Substitutions in a minibinder against a bacterial epimerase/dehydratase

The target is a bacterial NAD-dependent epimerase/dehydratase domain-containing protein.

Target sequence: MKKVVVTGGSGKAGRAVIKDLLAHDYEVLSVDLLPPQERLCPFLKTDLTDLGQVFEVLQGSDAVVHLGAIPSSGLQPEEATFRNNTLSTYNIFSAAVALKLQRVVWASSETTLGLPFERQKPDYAPIDEENPLYPESSYALSKVISEEMARQFSRWSGIPFVGLRFKYYGTP

Starting binder sequence: MRKRRIEVEVLNEADGLSEEEIRELASRLAAIAEEAEMENDVQVIFYNGDDPDKPLRLRIRIHFED

Predicted complex (target, then binder):
């Protein structure tokens, strides 16, 4: 039985991921700060900024889907957004490597920023080209940092890291 | 069940997934996106520990047909 931990499992995206995993015969543990409205699988309230809690919930799993984050930079103070998103992602990635999980999947979306008026051909601009990426929020900065962490952890460990970027919904 | 057409574009050449694996991934992501009412345009970055400067990048666009 393949065992998967889903962080942010109480949210809409988390529940959709959990349903898909269960339909494909995965054993799923959901972790979040708030309990789900509908209990689809076992759930543990977990503070991802606490490395000890992260180790405990990941122990013995084969993979993690990391969706837990503070979305949209305008919803929380900038320091809290950056600290929570960056630290929780670091904790998940580093624990997954230390525990030798087989796969890490994480949400790396920039579309929640609501900046549809910048029509860039690539989703991230090459740093050295004429369309450099300029994060304008602590949320966007945390996503840039998370991609670099995934790149380096995957290189260091040999573990596959899969980032999922969802485009802004309904952008004019 | 709503019919859908899935378009997959490989954004850079990289080893890591077969055409069948890419197709299955795209189908799974489309189902998740529909269930979660997410965007119908998803990019995937796949780091497999080989060349960190050449990750596999996919763009998956989902077109729902009524």
């Amino acid at each position: 039985m393949k065992k998967v931990v889903v962080t942010g499992g109480s949210g809409k995206a988390g529940r959709a991921v959990i349903k898909d995993l269960l339909a494909h015969d995965y054993e799923v543990l959901s972790v979040d700060l708030l309990p789900p409205q509908e209990r689809l699988c076992p759930f543990l309230k977990t503070d991802l900024t606490d490395l000890g809690q992260v180790f405990e919930v990941l122990q013995g799993s084969d993979a993690v889907v990391h969706l837990g984050a503070i979305p949209s930079s305008g919803l929380q103070p900038e320091e809290a957004t950056f600290r929570n998103n960056t630290l929780s992602t670091y904790n998940i990635f580093s624990a997954a490597v230390a525990l030798k999980l087989q796969r890490v999947v994480w949400a790396s979306s920039e579309t929640t920023l609501g900046l549809p008026f910048e029509r860039q051909k690539p989703d991230y601009a090459p740093i050295d080209e004429e369309n450099p990426l300029y994060p304008e929020s602590s949320y966007a900065l945390s996503k840039v940092i998370s991609e670099e962490m995934a790149r380096q952890f995957s290189r260091w460990s040999g573990i596959p890291f899969v980032g999922l970027r969802f485009k802004y919904y309904g952008t004019p | 069940m709503r019919k859908r057409r899935i378009e997959v574009e490989v954004l850079n050449e990289a080893d890591g997934l077969s055409e069948e694996e890419i197709r299955e991934l795209a189908s799974r992501l489309a189902a998740i996106a529909e269930e979660a009412e997410m965007e119908n345009d998803v990019q995937v970055i796949f780091y497999n520990g080989d060349d960190p400067d050449k990750p596999l990048r996919l763009r998956i666009r989902i077109h729902f047909e009524d």

Every structure and change in binding described here is a computer prediction for the variant in question, not a measurement.

1. What happens when the starting binder, our baseline, takes Glu37Ala in a loop and Arg57Leu in its third strand? Prediction: the design ranks about the same, and the baseline stays. Ala37 gives up a salt bridge with target Lys12, while Leu57 removes a positive charge near target Arg165. The loss and the relief may cancel, or both may be minor.

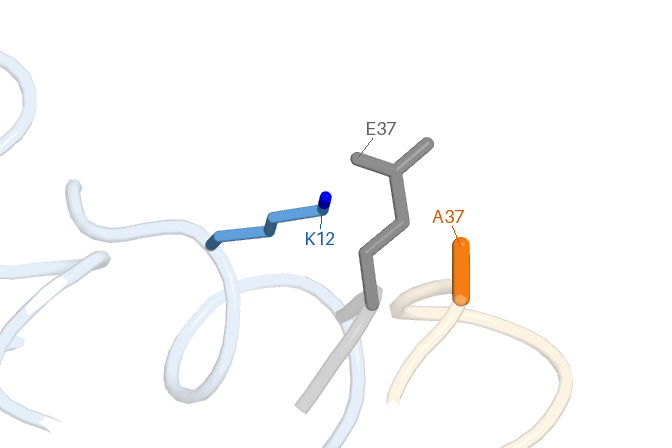
Glu37Ala beside target Lys12, with the old side chain gray, the new one orange and target residues blue. Only one of the repeated predictions is pictured each time, with dashes for its possible hydrogen bonds; the description keeps to bonds found in a majority of the models.

2. How does the binder fare with Pro52Leu in a loop and Arg59Lys in the third strand? Prediction: it ranks lower, so neither is kept. Leu52 still packs on target Arg151 and Arg155 and adds a backbone hydrogen bond to Arg151, while Lys59 no longer stays near the like charge of target Lys167. However, binder Asp53 loses its salt bridge with Arg151, and binder Phe46 leaves target Pro160. Proline's rigidity may help position this loop, although either substitution could be responsible.

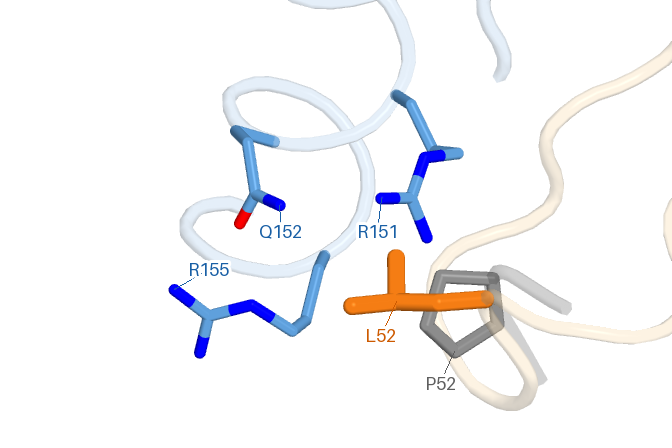
Pro52Leu with target Arg151, Gln152 and Arg155.

3. Suppose we combine Glu39Lys, in the loop before the second strand, with Tyr47Asp within that strand? Prediction: the pair ranks lower and is dropped. In the baseline, Glu39 lies against target Lys167, Tyr168 and Tyr169, and Tyr47 against target Trp106, Ala150 and Arg151. The variant has no reliable bound pose. Lysine might repel Lys167, and a small, charged aspartate is probably a poor replacement for a ring, but the effects cannot be separated.

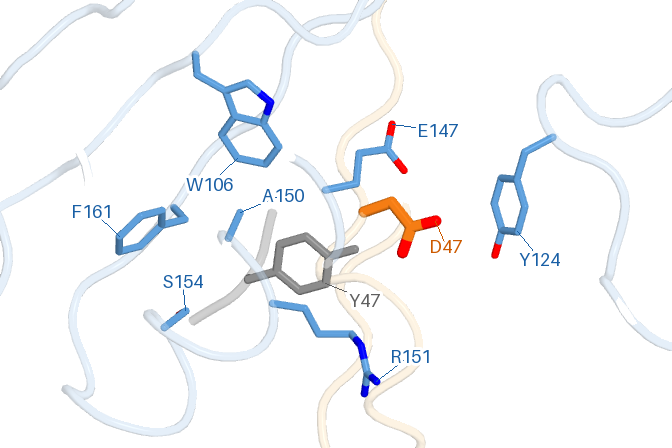
Tyr47Asp laid onto the earlier design's pose, near target Trp106, Ala150, Arg151 and Phe161.

4. What does Gln43Glu do in the second strand? Prediction: the ranking holds level, and the baseline stays. Both residues pair backbone to backbone with target Arg165, and glutamate adds packing and a salt bridge to it. Charges must shed water to pair, which may explain why the bridge brings no clear gain.

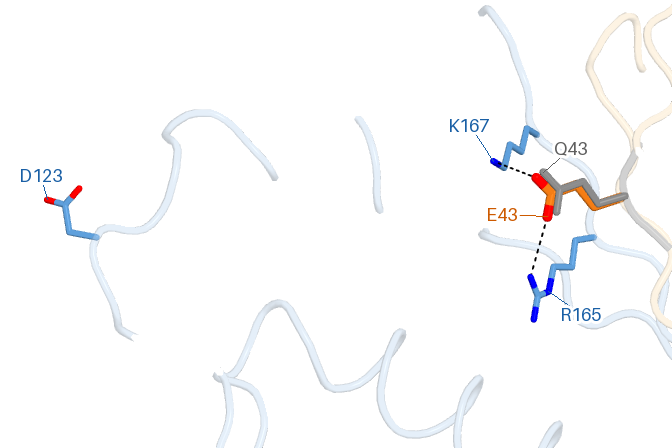
Gln43Glu with target Asp123, Arg165 and Lys167.

5. What follows from Val42Pro and Tyr47Met, both in the second strand? Prediction: this design ranks lower and is set aside. The binder shifts on the target. Pro42 loses valine's packing on target Phe166, and Met47 rests on target Val162, giving up tyrosine's contacts around Trp106 and its backbone pairing with target Phe161. Proline tends to disrupt strands and methionine lacks a flat ring, so either could contribute.

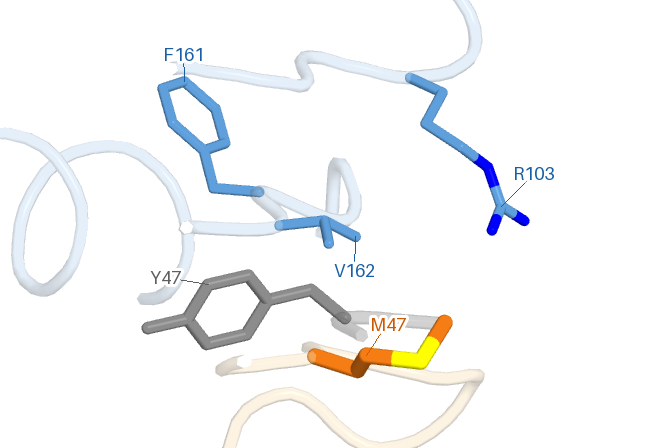
Tyr47Met with the old binder laid onto the new pose, near target Arg103, Phe161 and Val162.

6. What if Glu37Arg reverses a charge in the binder's loop? Prediction: the design ranks alongside the baseline, which is retained. The salt bridge with target Lys12 disappears, and arginine only grazes Lys12 and target Thr171. Since the earlier alanine design also holds level, this bridge appears dispensable.

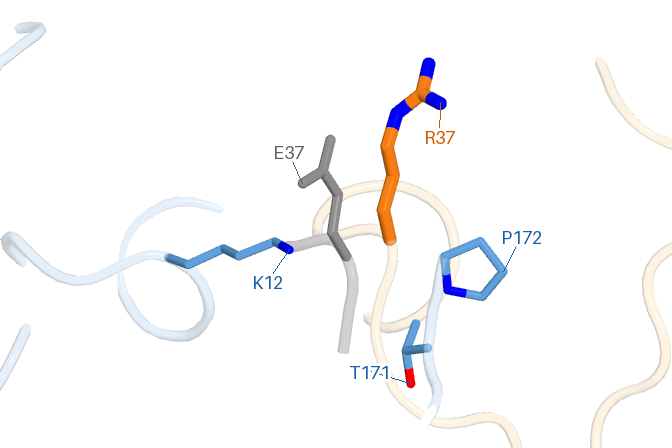
Glu37Arg with target Lys12, Thr171 and Pro172.

7. Where does Gln43Glu leave us when paired with its strand neighbour Val44Ser? Prediction: the combination ranks lower and is discarded. Glu43 again bridges to target Arg165, but Ser44 loses valine's packing on target Leu164. Because Gln43Glu alone is neutral, serine is the likely cause: a small polar group seems a poor partner for this hydrophobic surface.

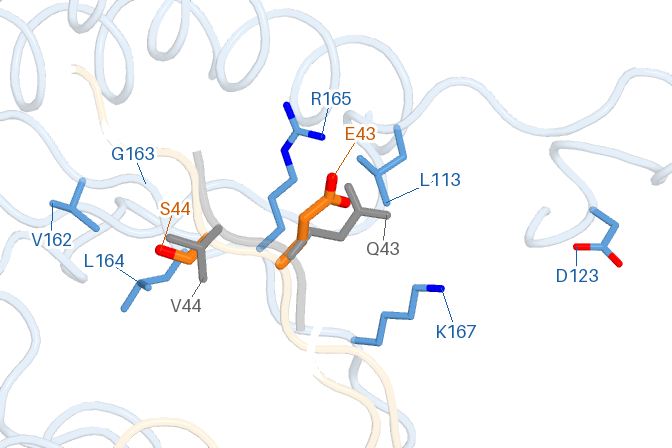
Gln43Glu and Val44Ser along target Val162, Gly163, Leu164, Arg165 and Lys167.

8. How about Phe46Pro in the second strand with Arg57Thr in the third? Prediction: the variant ranks lower, leaving the baseline in place. Phe46 normally covers target Pro160 and Val162, and Arg57 sits near target Arg165, but now no dependable pose emerges. Proline lacks a backbone NH and may distort the strand, though this design does not isolate it.

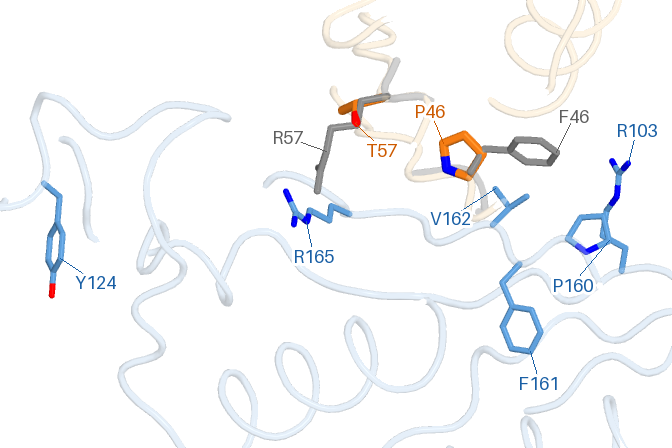
Phe46Pro and Arg57Thr with target Pro160, Phe161, Val162 and Arg165.

9. What comes of Gly49Pro, in the loop after the second strand? Prediction: it ranks higher and becomes the baseline. Glycine's backbone hydrogen bond to target Ser154 gives way to packing on target Gly158, Ile159 and Pro160, and binder Tyr47 gains packing on target Phe161. The proline ring probably both fits this target loop and stiffens the binder's own.

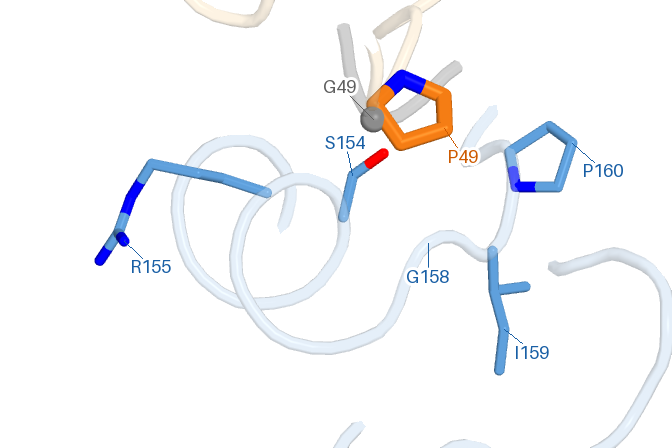
Gly49Pro with target Ser154, Gly158, Ile159 and Pro160.

10. Does Ile32Val, in the binder's first helix, make a difference? Prediction: the ranking is essentially unchanged, and isoleucine stays. Valine packs on the same target residues, Ala16, Val17 and Asp20, so the missing methyl group seems to matter little.

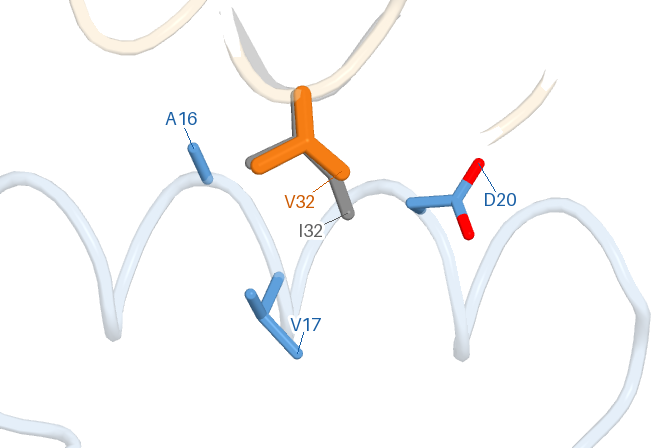
Ile32Val against target Ala16, Val17 and Asp20.

11. And Asp41Thr, near the start of the second strand? Prediction: it ranks neither higher nor lower and is not adopted. Thr41 loses aspartate's packing and backbone hydrogen bond with target Lys167, but binder Glu39 takes up backbone pairing with that residue. This end of the strand seems able to rearrange and compensate.

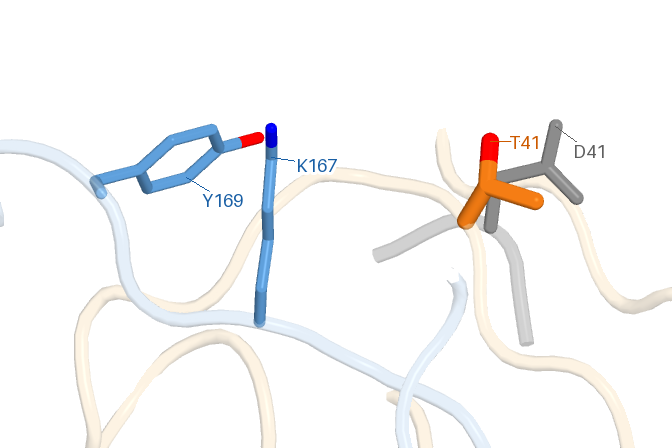
Asp41Thr with target Lys167 and Tyr169.

12. What does the single substitution Tyr47Ala do? Prediction: the design ranks far lower and is rejected. Tyrosine packs on target Trp106, Ala150, Arg151 and Phe161, while its backbone bonds to target Ser154 and Phe161. With alanine, no trustworthy pose is found. Alanine could in principle make the same backbone bonds, so the large side chain appears to anchor the binder.

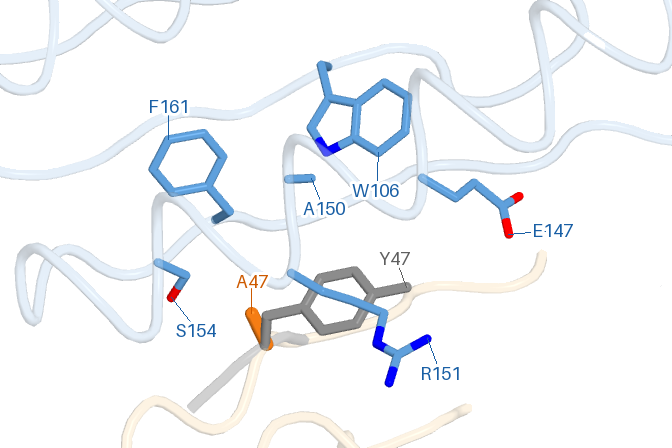
Tyr47Ala among target Trp106, Ala150, Arg151, Ser154 and Phe161.

13. What do we get from Asp41Glu with Tyr47Phe, at opposite ends of the second strand? Prediction: the pair ranks higher, and both enter the baseline. Glu41 keeps the contacts with target Lys167, and Phe47 keeps all of tyrosine's, so the hydroxyl seems unnecessary. Binder Ile45 trades packing on target Arg165 for target Gly163, and binder Glu39 gains packing on target Tyr169. These small shifts do not clearly explain the gain, and neither substitution can take sole credit.

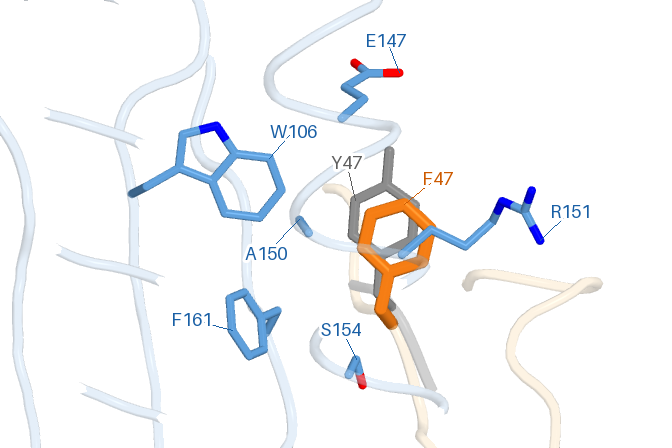
Tyr47Phe among target Trp106, Ala150, Arg151, Ser154 and Phe161.

14. How does the loop respond to Pro49His? Prediction: histidine ranks lower, so proline remains. His49 merely brushes target Ser154 and Gly158, losing proline's packing across Gly158, Ile159 and Pro160. Binder Phe46 also loses contact with Pro160. As proline outranks glycine too, its compact, rigid shape probably matters more than bulk.

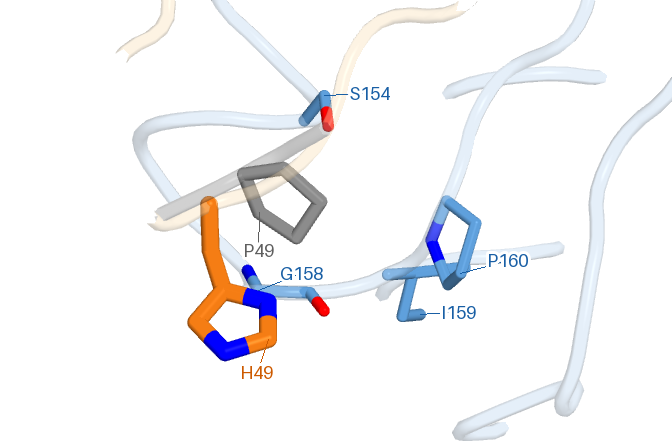
Pro49His with target Ser154, Gly158, Ile159 and Pro160.

15. What is the effect of Glu39Gly, in the loop before the second strand? Prediction: this design ranks higher and takes over as the baseline. Glutamate packs on target Lys167, Tyr168 and Tyr169 and hydrogen-bonds to the Tyr169 backbone, whereas glycine hardly meets the target. Instead, binder Asn40 now bonds to the backbones of Lys167 and Tyr169, and binder Ile32 reaches target Phe166. Glycine's flexibility may let its neighbours settle into better positions.

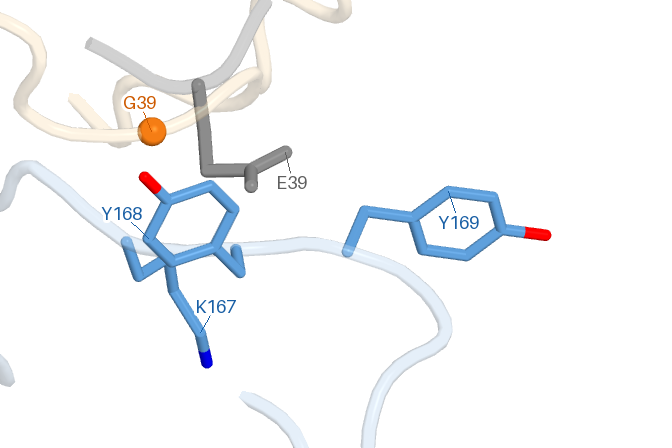
Glu39Gly with target Lys167, Tyr168 and Tyr169.

16. Now what about Ala33Ile in the first helix, together with Gln43Glu? Prediction: the design ranks about even, and neither is carried forward. Ile33 packs on target Phe166 as alanine does, while binder Ile32 loses that contact. Glu43 forms salt bridges with target Arg165 and Lys167 but no longer packs on them. The contacts seem to be exchanged without net benefit.

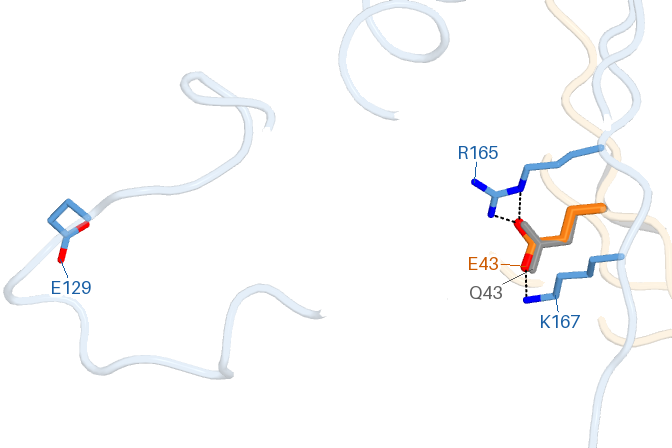
Gln43Glu with target Glu129, Arg165 and Lys167.

17. What do Phe46Met in the second strand and Arg61Phe in the third bring? Prediction: the ranking shows no clear change, so the baseline stands. Met46 keeps the contact with target Val162 but loses target Pro160, and Phe61 packs on target Tyr169 just as arginine does. Position 46 apparently tolerates a hydrophobic side chain without a ring, at least in this pairing.

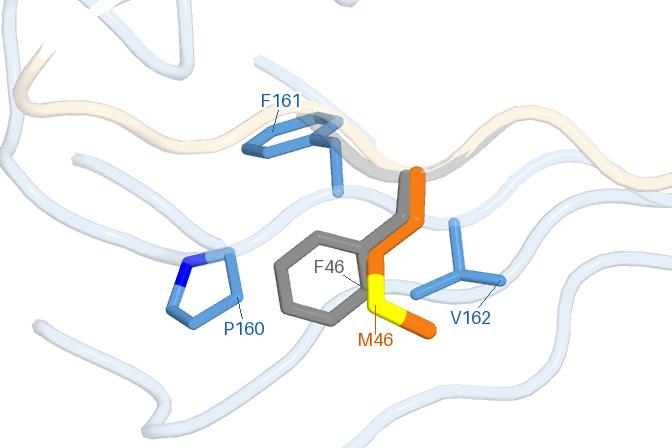
Phe46Met with target Pro160, Phe161 and Val162.

18. How does Gln43Glu do alone on the present baseline? Prediction: it ranks about the same, and glutamine stays. Glutamate preserves the backbone bond to target Arg165 and the packing on Arg165 and target Lys167, adding salt bridges with both. Again, extra charge pairing appears to offer little here.

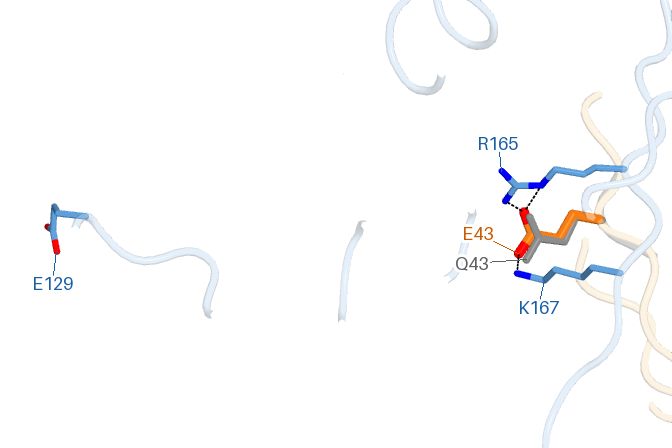
Gln43Glu beside target Glu129, Arg165 and Lys167.

19. What happens when Glu35Arg reverses a charge in the first helix? Prediction: the variant ranks level with the baseline and is not kept. The salt bridge with target Lys19 goes, but arginine packs on Lys19 and still meets target Ala16. Its long side chain may make up for the lost attraction.

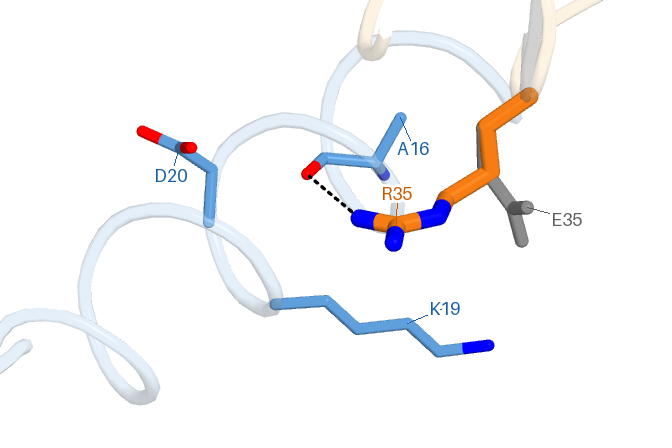
Glu35Arg with target Ala16, Lys19 and Asp20.

The best design overall carries Glu39Gly, Asp41Glu, Tyr47Phe and Gly49Pro. It ranks far higher than the start, with a confidently predicted interface.

Final binder sequence: MRKRRIEVEVLNEADGLSEEEIRELASRLAAIAEEAEMGNEVQVIFFNPDDPDKPLRLRIRIHFED

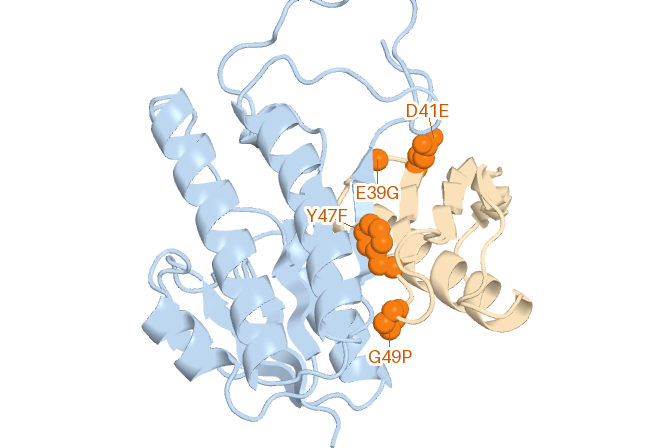
The whole final complex, with the target pale blue, the binder pale orange and the side chains that differ from the start as orange spheres.

What does this target want from a binder? The predictions favor a strand, binder residues 40 to 47, that pairs backbone to backbone with target Phe161, Gly163, Arg165 and Lys167. Its clearest anchor is an aromatic ring at binder position 47, against target Trp106, Ala150 and Arg151. They also favor hydrophobic side chains at binder positions 42, 44 and 46, facing target Phe166, Leu164 and Val162, with the binder's helix covering Leu164 and Phe166 through Leu29, Ile32 and Ala33. In the binder's flanking loops, they favor flexible glycine at 39 and rigid proline at 49.

Changing charges at binder positions 35, 37 and 43 makes little predicted difference. The predictions argue against losing the ring at 47, a small polar residue at 44 and histidine at 49. Less certainly, since these changes come only in pairs, they also argue against replacing Pro52 or putting proline into the pairing strand.